# Substitutions in a minibinder against an actinomycete secreted protein

How does a small protein grip a surface that mixes aromatic rings, aliphatic side chains and polar backbone? It must cover the greasy groups without stranding the polar ones away from water. That is the problem posed by our target, a secreted protein from Actinomycetes, and our binder has 89 residues with which to solve it.

Target sequence: MRKVTRLRRLGLVSAAVALGLATTPVAAYADGYDTPRSATVDGAGSTYAAGKAAAEQRARAAVLAVGHDCTPGQYDTFLTYMSPGGGTWVFRSTHQAMCVD

Starting binder: QLYVKSPSDRKILKKIEKIDKDLEILKFVVDQGGDKLYYNIEVRVKKKSEKELEKIVKKIIKIVKKEAKKNGEKVEVHVQIDDDDDDDQ

Predicted structure:
């Protein structure tokens, strides 16, 4: 199972392993990812987890509709509404990422 | 951040803290938008099943709405759960 990604950032610059690919440029990820994009979208589901995932998936899709190639970015997602019986969970998710124009 | 200005907000915080011994309140901010108060609440909970998390969220909403009804206030409750142990910390 993967750990939190903060420690994994340093592993991305381990050039020795990456250079095993003969002509692949190492800098592709850092260059060109200069355009901030964001989207705020609602999503709903029959459970807490399903609603949260739906909102985040729709927010990512909205960001990708403008910029096709984007960093994984970040999500700020919160519950805005729960039906009285708990059958519908509505979330609002703001996704922010850095994209290539 | 916690921003408590009223006795009602203090009552809400105390009741939320009692929901579960492992619950930590990370954010409690009340904003006014028109004739409605927006309660923005973020909590951290340890190792809860989804069903248990849903019960905690329902309790938070009930606590805020019950106190709001006593004060004749319209409220909207926004809840965020920070579950650090689901990432295999």
């Amino acid at each position: 199972m993967r750990k939190v990604t903060r420690l994994r950032r340093l592993g991305l610059v381990s050039a020795a392993v990456a250079l095993g690919l003969a002509t692949t440029p190492v800098a592709a990820y850092a260059d060109g990812y200069d355009t901030p994009r964001s989207a705020t979208v609602d999503g709903a589901g029959s459970t807490y987890a399903a609603g949260k995932a739906a909102a985040e998936q729709r927010a990512r899709a909205a960001v990708l509709a403008v910029g096709h190639d984007c960093t994984p970015g970040q999500y700020d997602t919160f519950l805005t509404y729960m039906s009285p019986g708990g059958g519908t969970w509505v979330f609002r998710s703001t996704h922010q990422a850095m994209c290539v124009d | 951040q916690l921003y408590v200005k009223s006795p009602s907000d203090r009552k809400i915080l105390k009741k939320i803290e009692k929901i579960d011994k492992d619950l930590e309140i990370l954010k409690f901010v009340v904003d006014q938008g028109g004739d409605k108060l927006y309660y923005n609440i973020e909590v951290r909970v340890k190792k809860k099943s989804e069903k248990e998390l849903e019960k905690i969220v329902k309790k938070i909403i009930k606590i805020v709405k019950k106190e709001a009804k006593k004060n004749g206030e319209k409220v909207e409750v926004h809840v965020q759960i920070d579950d650090d142990d689901d990432d295999d910390q």

All structures and binding effects described here come from computation, not experiment.

Initially, the binder's second helix lies against target Tyr48, Ala49, Met82 and Trp89, while its third strand runs alongside the target strand bearing Phe78, Leu79 and Thr80. Every substitution is in the binder, and each mutant is built from and compared with the incumbent, the best design so far.

## p.Lys58Arg + p.Val77Leu

The predicted consequence of p.Lys58Arg + p.Val77Leu is greatly weakened binding. In the incumbent, helical Lys58 rests on target Met82 and Trp89, while strand residue Val77 grazes target Leu79 and Thr80. The mutant has no reliable docked structure, and this pair alone cannot assign blame.

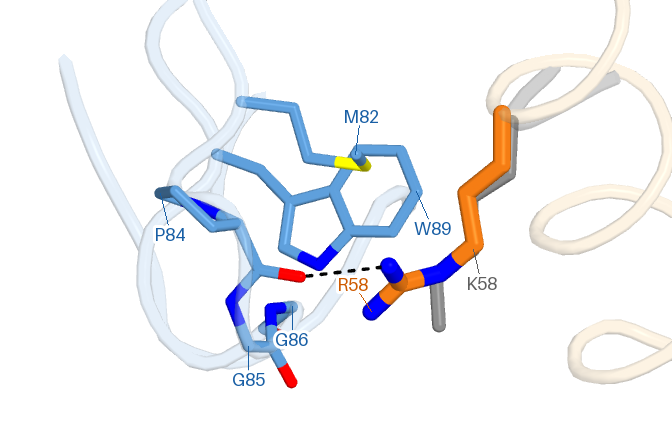
Substitution p.Lys58Arg near target Met82 and Trp89, with the old side chain gray, the new one orange and target residues blue. Here and below, any dashes link polar atoms that lie close in one sampled model; some don't hold up in repeat predictions, and the text doesn't count them.

## p.Val57Ala

Should p.Val57Ala be made, predicted recognition of the target deteriorates sharply. The helix's Val57 nestles against target Tyr48 and Trp89; with alanine, no dependable complex emerges. Losing two methyl groups probably leaves these rings poorly covered.

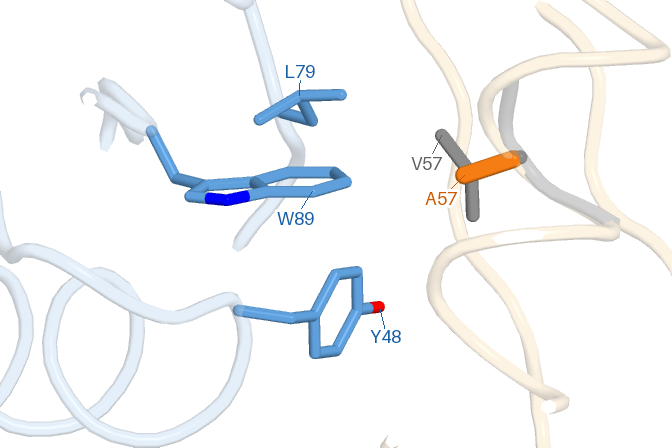
Substitution p.Val57Ala, overlaid on the earlier pose, with target Tyr48, Leu79 and Trp89.

## p.Gln80Asn

With p.Gln80Asn introduced, predicted affinity falls steeply. Gln80, on the third strand, only brushes target Tyr48, Asp76, Thr77 and Phe78, yet shortening it by one methylene leaves the binder's placement uncertain. Such light contacts do not explain so large a loss.

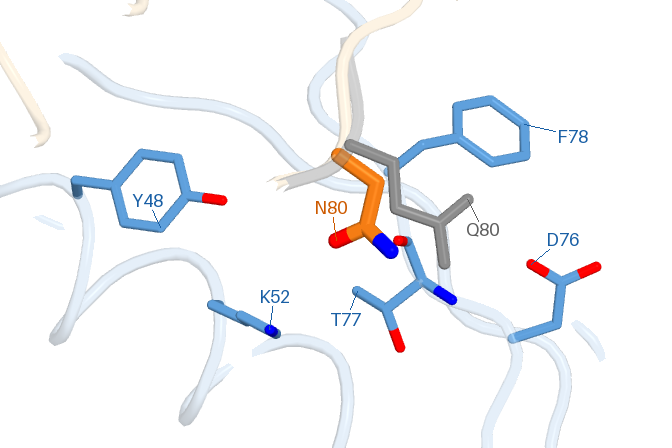
Substitution p.Gln80Asn beside target Tyr48, Asp76, Thr77 and Phe78.

## p.Ile81Tyr

In the model, p.Ile81Tyr renders the binder far less potent than the incumbent. Ile81 reaches from the third strand to target Tyr48, and its replacement gives no trustworthy pose. A long, rigid phenol may not fit where a compact aliphatic group does.

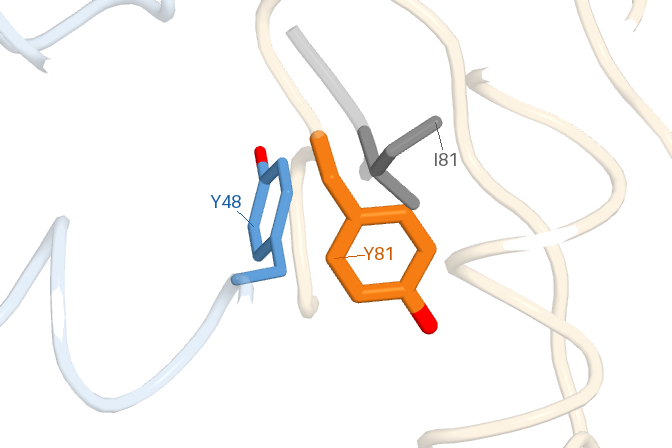
Substitution p.Ile81Tyr beside target Tyr48.

## p.Lys58Arg

The computed consequence of p.Lys58Arg alone is much weaker binding. Arginine keeps target Met82 but loses Trp89. The binder shifts, also parting its Glu50 from target Ala49 and its Ile61 from target Met82. Charge is conserved, so shape is the likelier cause: a broad guanidinium may sit badly where lysine's slender chain fits.

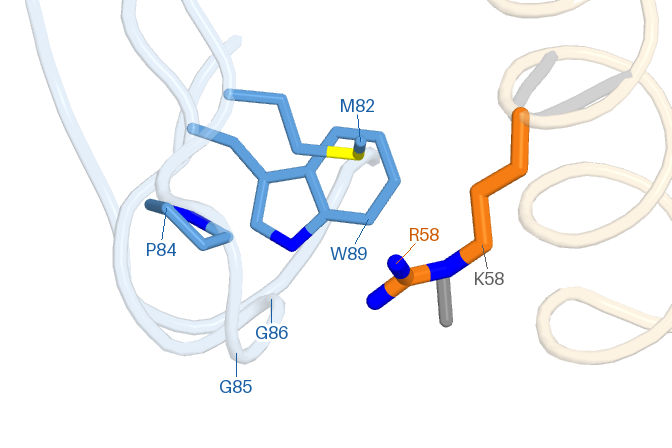
Substitution p.Lys58Arg near target Met82 and Trp89, with the old binder overlaid on the new pose.

## p.Leu13Ile + p.Gln80His

If p.Leu13Ile + p.Gln80His is made, recognition is expected to deteriorate severely. Leu13, in the first helix, has no lasting target contact, and Gln80 only skims the surface. The mutant cannot be placed with confidence; either altered internal packing or the imidazole at 80 could be responsible.

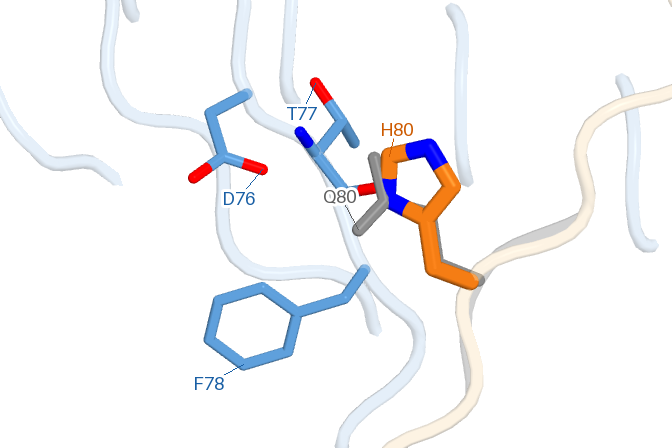
Substitution p.Gln80His, overlaid on the earlier pose, with target Asp76, Thr77 and Phe78.

## p.Glu50Tyr + p.Gln80Lys

With p.Glu50Tyr + p.Gln80Lys introduced, predicted affinity rises. Helical Glu50 touches target Ala49 and hydrogen-bonds to its backbone and to target Thr47. In a shifted pose, Tyr50 gives up those bonds and lies against target Tyr48 and Ala49, while Lys80 forms a salt bridge with target Asp76. Aromatic packing and charge pairing are both plausible gains, but neither is tested alone. This mutant becomes the incumbent.

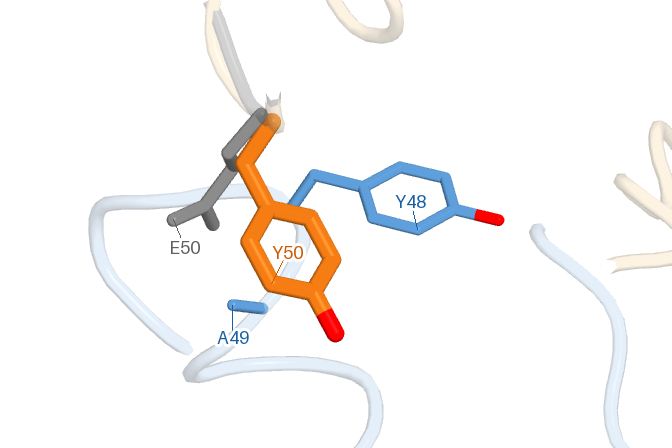
Substitution p.Glu50Tyr beside target Tyr48 and Ala49, with the old binder overlaid on the new pose.

## p.His78Leu

The model suggests that p.His78Leu makes the binder far less potent. His78, on the third strand, lies against target Phe78 and Thr80; leucine yields no credible docking. A flat, partly polar ring may suit this aromatic and hydroxyl pairing better than a branched hydrocarbon.

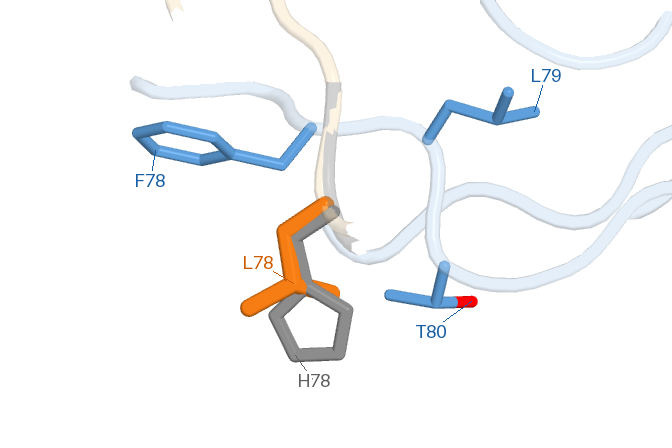
Substitution p.His78Leu with target Phe78, Leu79 and Thr80.

## p.Leu53Ile

The predicted consequence of p.Leu53Ile is strengthened binding. Leu53, in the second helix, makes no persistent target contact, whereas Ile53 meets target Tyr48 as the pose adjusts. These residues are isomers, so the gain presumably comes from where the side chain branches. The new incumbent carries Tyr50, Ile53 and Lys80.

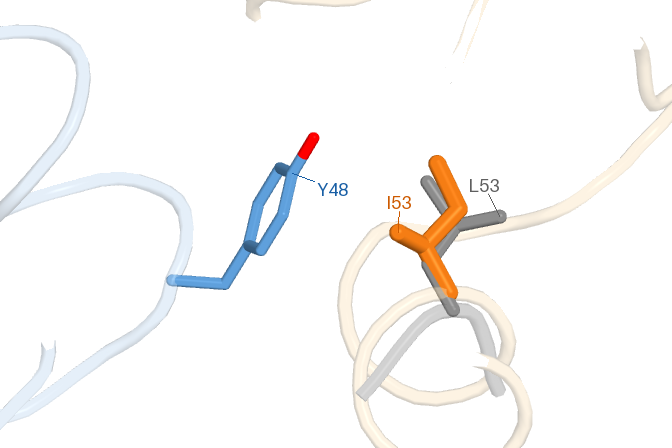
Substitution p.Leu53Ile beside target Tyr48.

## p.Glu17Lys + p.Leu26Glu

Should p.Glu17Lys + p.Leu26Glu be made, predicted recognition continues essentially unaltered. Position 17 in the first helix and position 26 in the first strand engage the target neither before nor after, which may explain the tolerance despite a shifted pose. The incumbent stays.

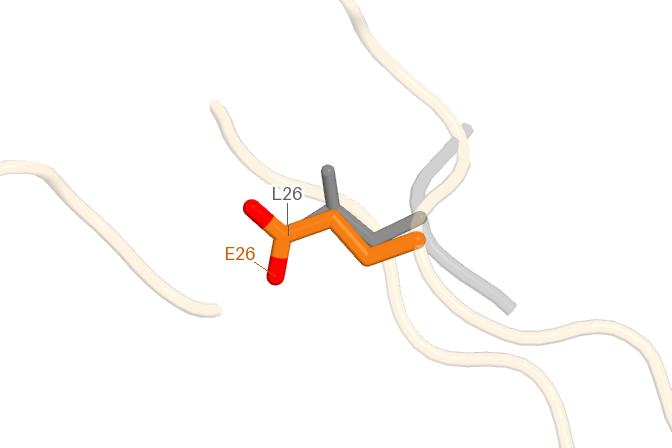
Substitution p.Leu26Glu, with no target residue near enough to draw.

## p.Ile61Phe

With p.Ile61Phe introduced, modelled affinity drops sharply. Helical Ile61 touches target Met82; phenylalanine keeps that contact and adds target Leu79, but the binder moves. Added contact need not mean better fit, and the ring may push the helix off its preferred seat.

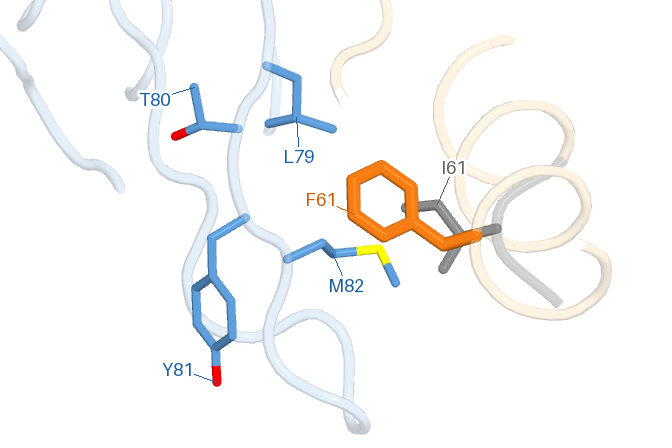
Substitution p.Ile61Phe near target Leu79 and Met82.

## p.Val79Ser + p.Lys80Asn

By prediction, p.Val79Ser + p.Lys80Asn leaves the binder far less potent. Val79 hydrogen-bonds backbone to backbone with target Leu79, and Lys80 pairs with target Asp76. No convincing complex remains. Serine favors strands less than valine does, and asparagine cannot form a salt bridge; either change could matter.

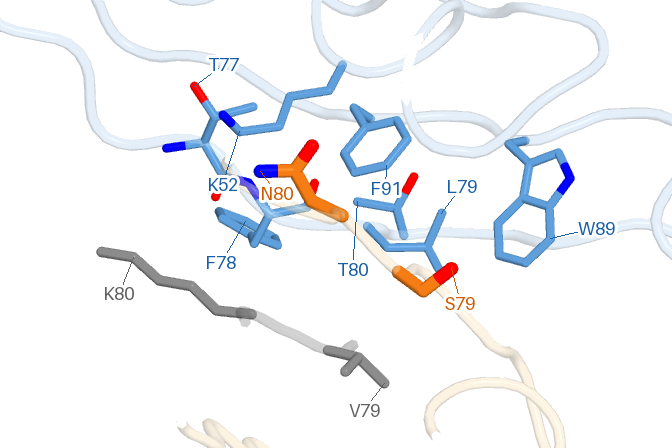
Substitutions p.Val79Ser + p.Lys80Asn, overlaid on the earlier pose, with target Thr77, Phe78 and Leu79.

## p.Glu42Gln + p.Val79Ile

The computed consequence of p.Glu42Gln + p.Val79Ile is roughly preserved binding. Position 42, in the second strand, stays clear of the target, and Ile79 retains the backbone bond to target Leu79. Isoleucine, β-branched like valine, probably supports the same strand geometry. Neither substitution is retained.

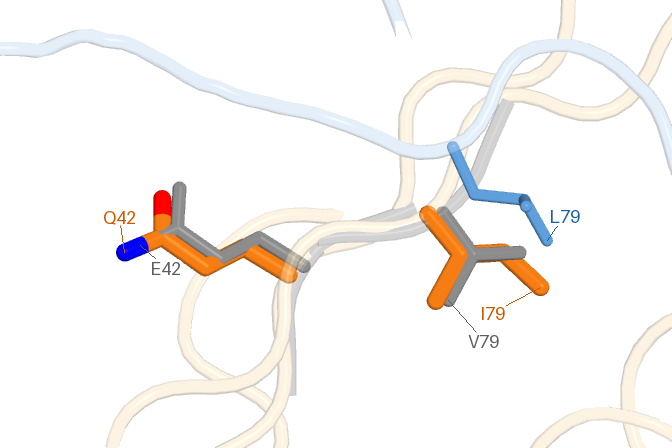
Substitutions p.Glu42Gln + p.Val79Ile, with target Leu79.

## p.Glu54Ala

If p.Glu54Ala is made, predicted recognition deteriorates greatly. Helical Glu54 hydrogen-bonds to the backbone of target Tyr48 and lies against both that residue and target Trp89. Alanine keeps only Trp89, and the displaced binder loses Val57's contact with target Tyr48. Glutamate thus appears to position the helix.

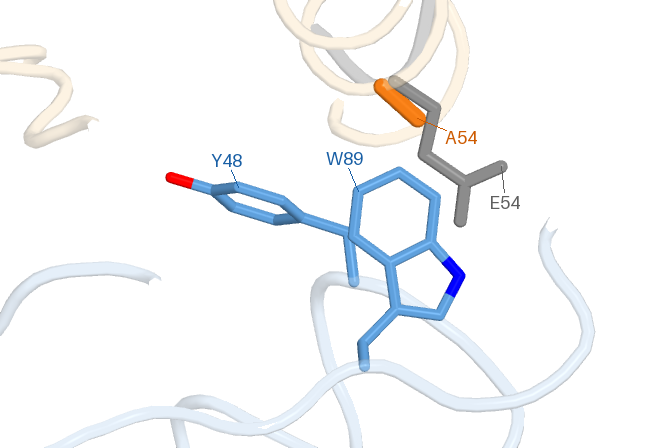
Substitution p.Glu54Ala with target Tyr48 and Trp89, the old binder overlaid on the new pose.

## p.Glu54Arg + p.Val79Ala

With p.Glu54Arg + p.Val79Ala introduced, expected affinity falls heavily, and no reliable pose is found. Arginine replaces the carboxylate bonded to the target Tyr48 backbone with a hydrogen-bond donor, while alanine may loosen the strand paired with target Leu79. Their effects cannot be separated.

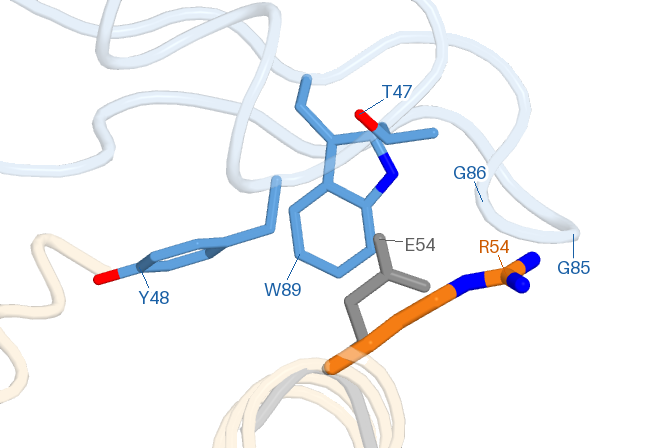
Substitution p.Glu54Arg, overlaid on the earlier pose, with target Thr47, Tyr48 and Trp89.

## p.Glu54Lys + p.Ile61Thr

Computation suggests that p.Glu54Lys + p.Ile61Thr renders the binder much less potent. The mutant's position is unresolved. Lysine cannot accept a hydrogen bond from the target Tyr48 backbone, and threonine offers target Met82 less nonpolar surface than isoleucine, so both are suspects.

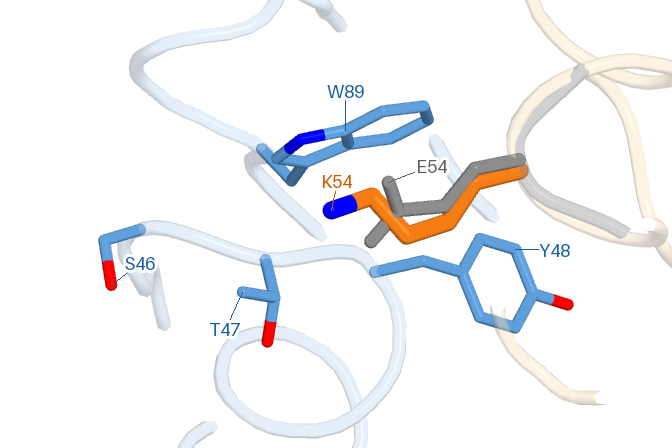
Substitution p.Glu54Lys, overlaid on the earlier pose, with target Thr47, Tyr48 and Trp89.

## p.Glu54Val + p.Asp87Ser

The predicted consequence of p.Glu54Val + p.Asp87Ser is severely weakened binding. Val54 still touches target Tyr48 and Trp89, but without the hydrogen bond. In the shifted pose, binder Tyr50 bonds to the target Tyr48 backbone instead, yet Ile53 loses that residue and Val57 loses both rings. Loop position 87 stays off the target, making valine the likelier cause.

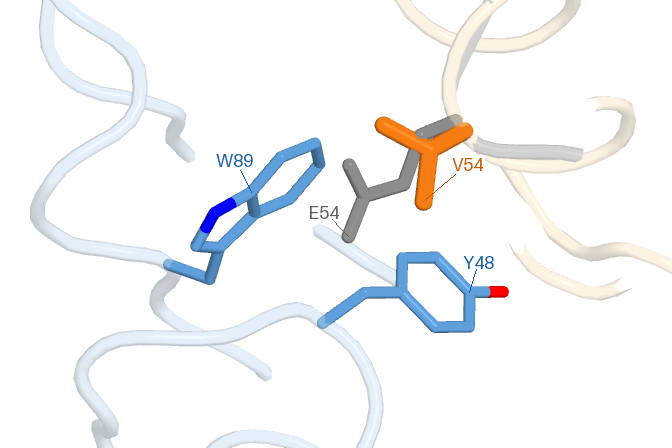
Substitution p.Glu54Val with target Tyr48 and Trp89, the old binder overlaid on the new pose.

## p.Val77Ile

Should p.Val77Ile be made, recognition is predicted to remain about the same. Both side chains merely graze target Leu79 and Thr80 from the third strand, so the extra carbon apparently adds little. The incumbent stands.

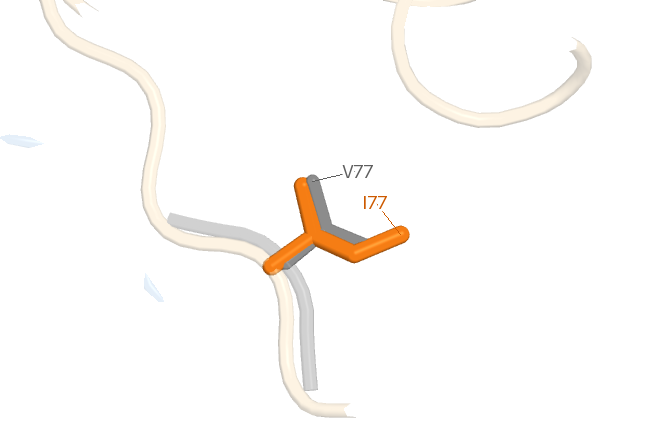
Substitution p.Val77Ile, with no target residue near enough to draw.

## The resulting design

The best design carries p.Glu50Tyr + p.Leu53Ile + p.Gln80Lys. Its interface is modelled with confidence, and its predicted binding far exceeds that of the starting binder.

Final binder: QLYVKSPSDRKILKKIEKIDKDLEILKFVVDQGGDKLYYNIEVRVKKKSYKEIEKIVKKIIKIVKKEAKKNGEKVEVHVKIDDDDDDDQ

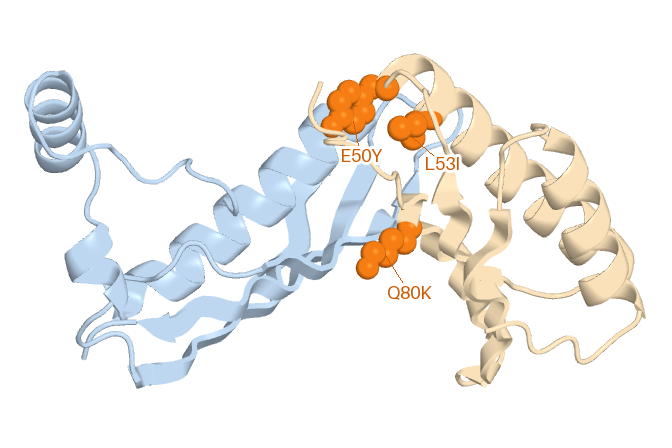
The final complex, target pale blue and binder pale orange, with side chains that differ from the start as orange spheres.

## What this target asks of a binder

The predictions favor close, shape-matched packing around target Tyr48, Trp89 and Met82. On the binder's helix, this means β-branched aliphatics at 53, 57 and 61, lysine at 58, and glutamate at 54 to bond with the target Tyr48 backbone. Tyrosine at 50 and lysine at 80, the latter facing target Asp76, are favored as a pair.

On the binder's strand, the predictions favor histidine at 78 against target Phe78 and Thr80, valine or isoleucine at 79 for backbone pairing with target Leu79, and isoleucine at 81 against target Tyr48.

They disfavor replacing Glu54, trimming Val57, placing large aromatics at 61 or 81, leucine at 78 and asparagine at 80. Even arginine for Lys58 is costly in the model: at this site, chemical similarity does not guarantee an equivalent fit.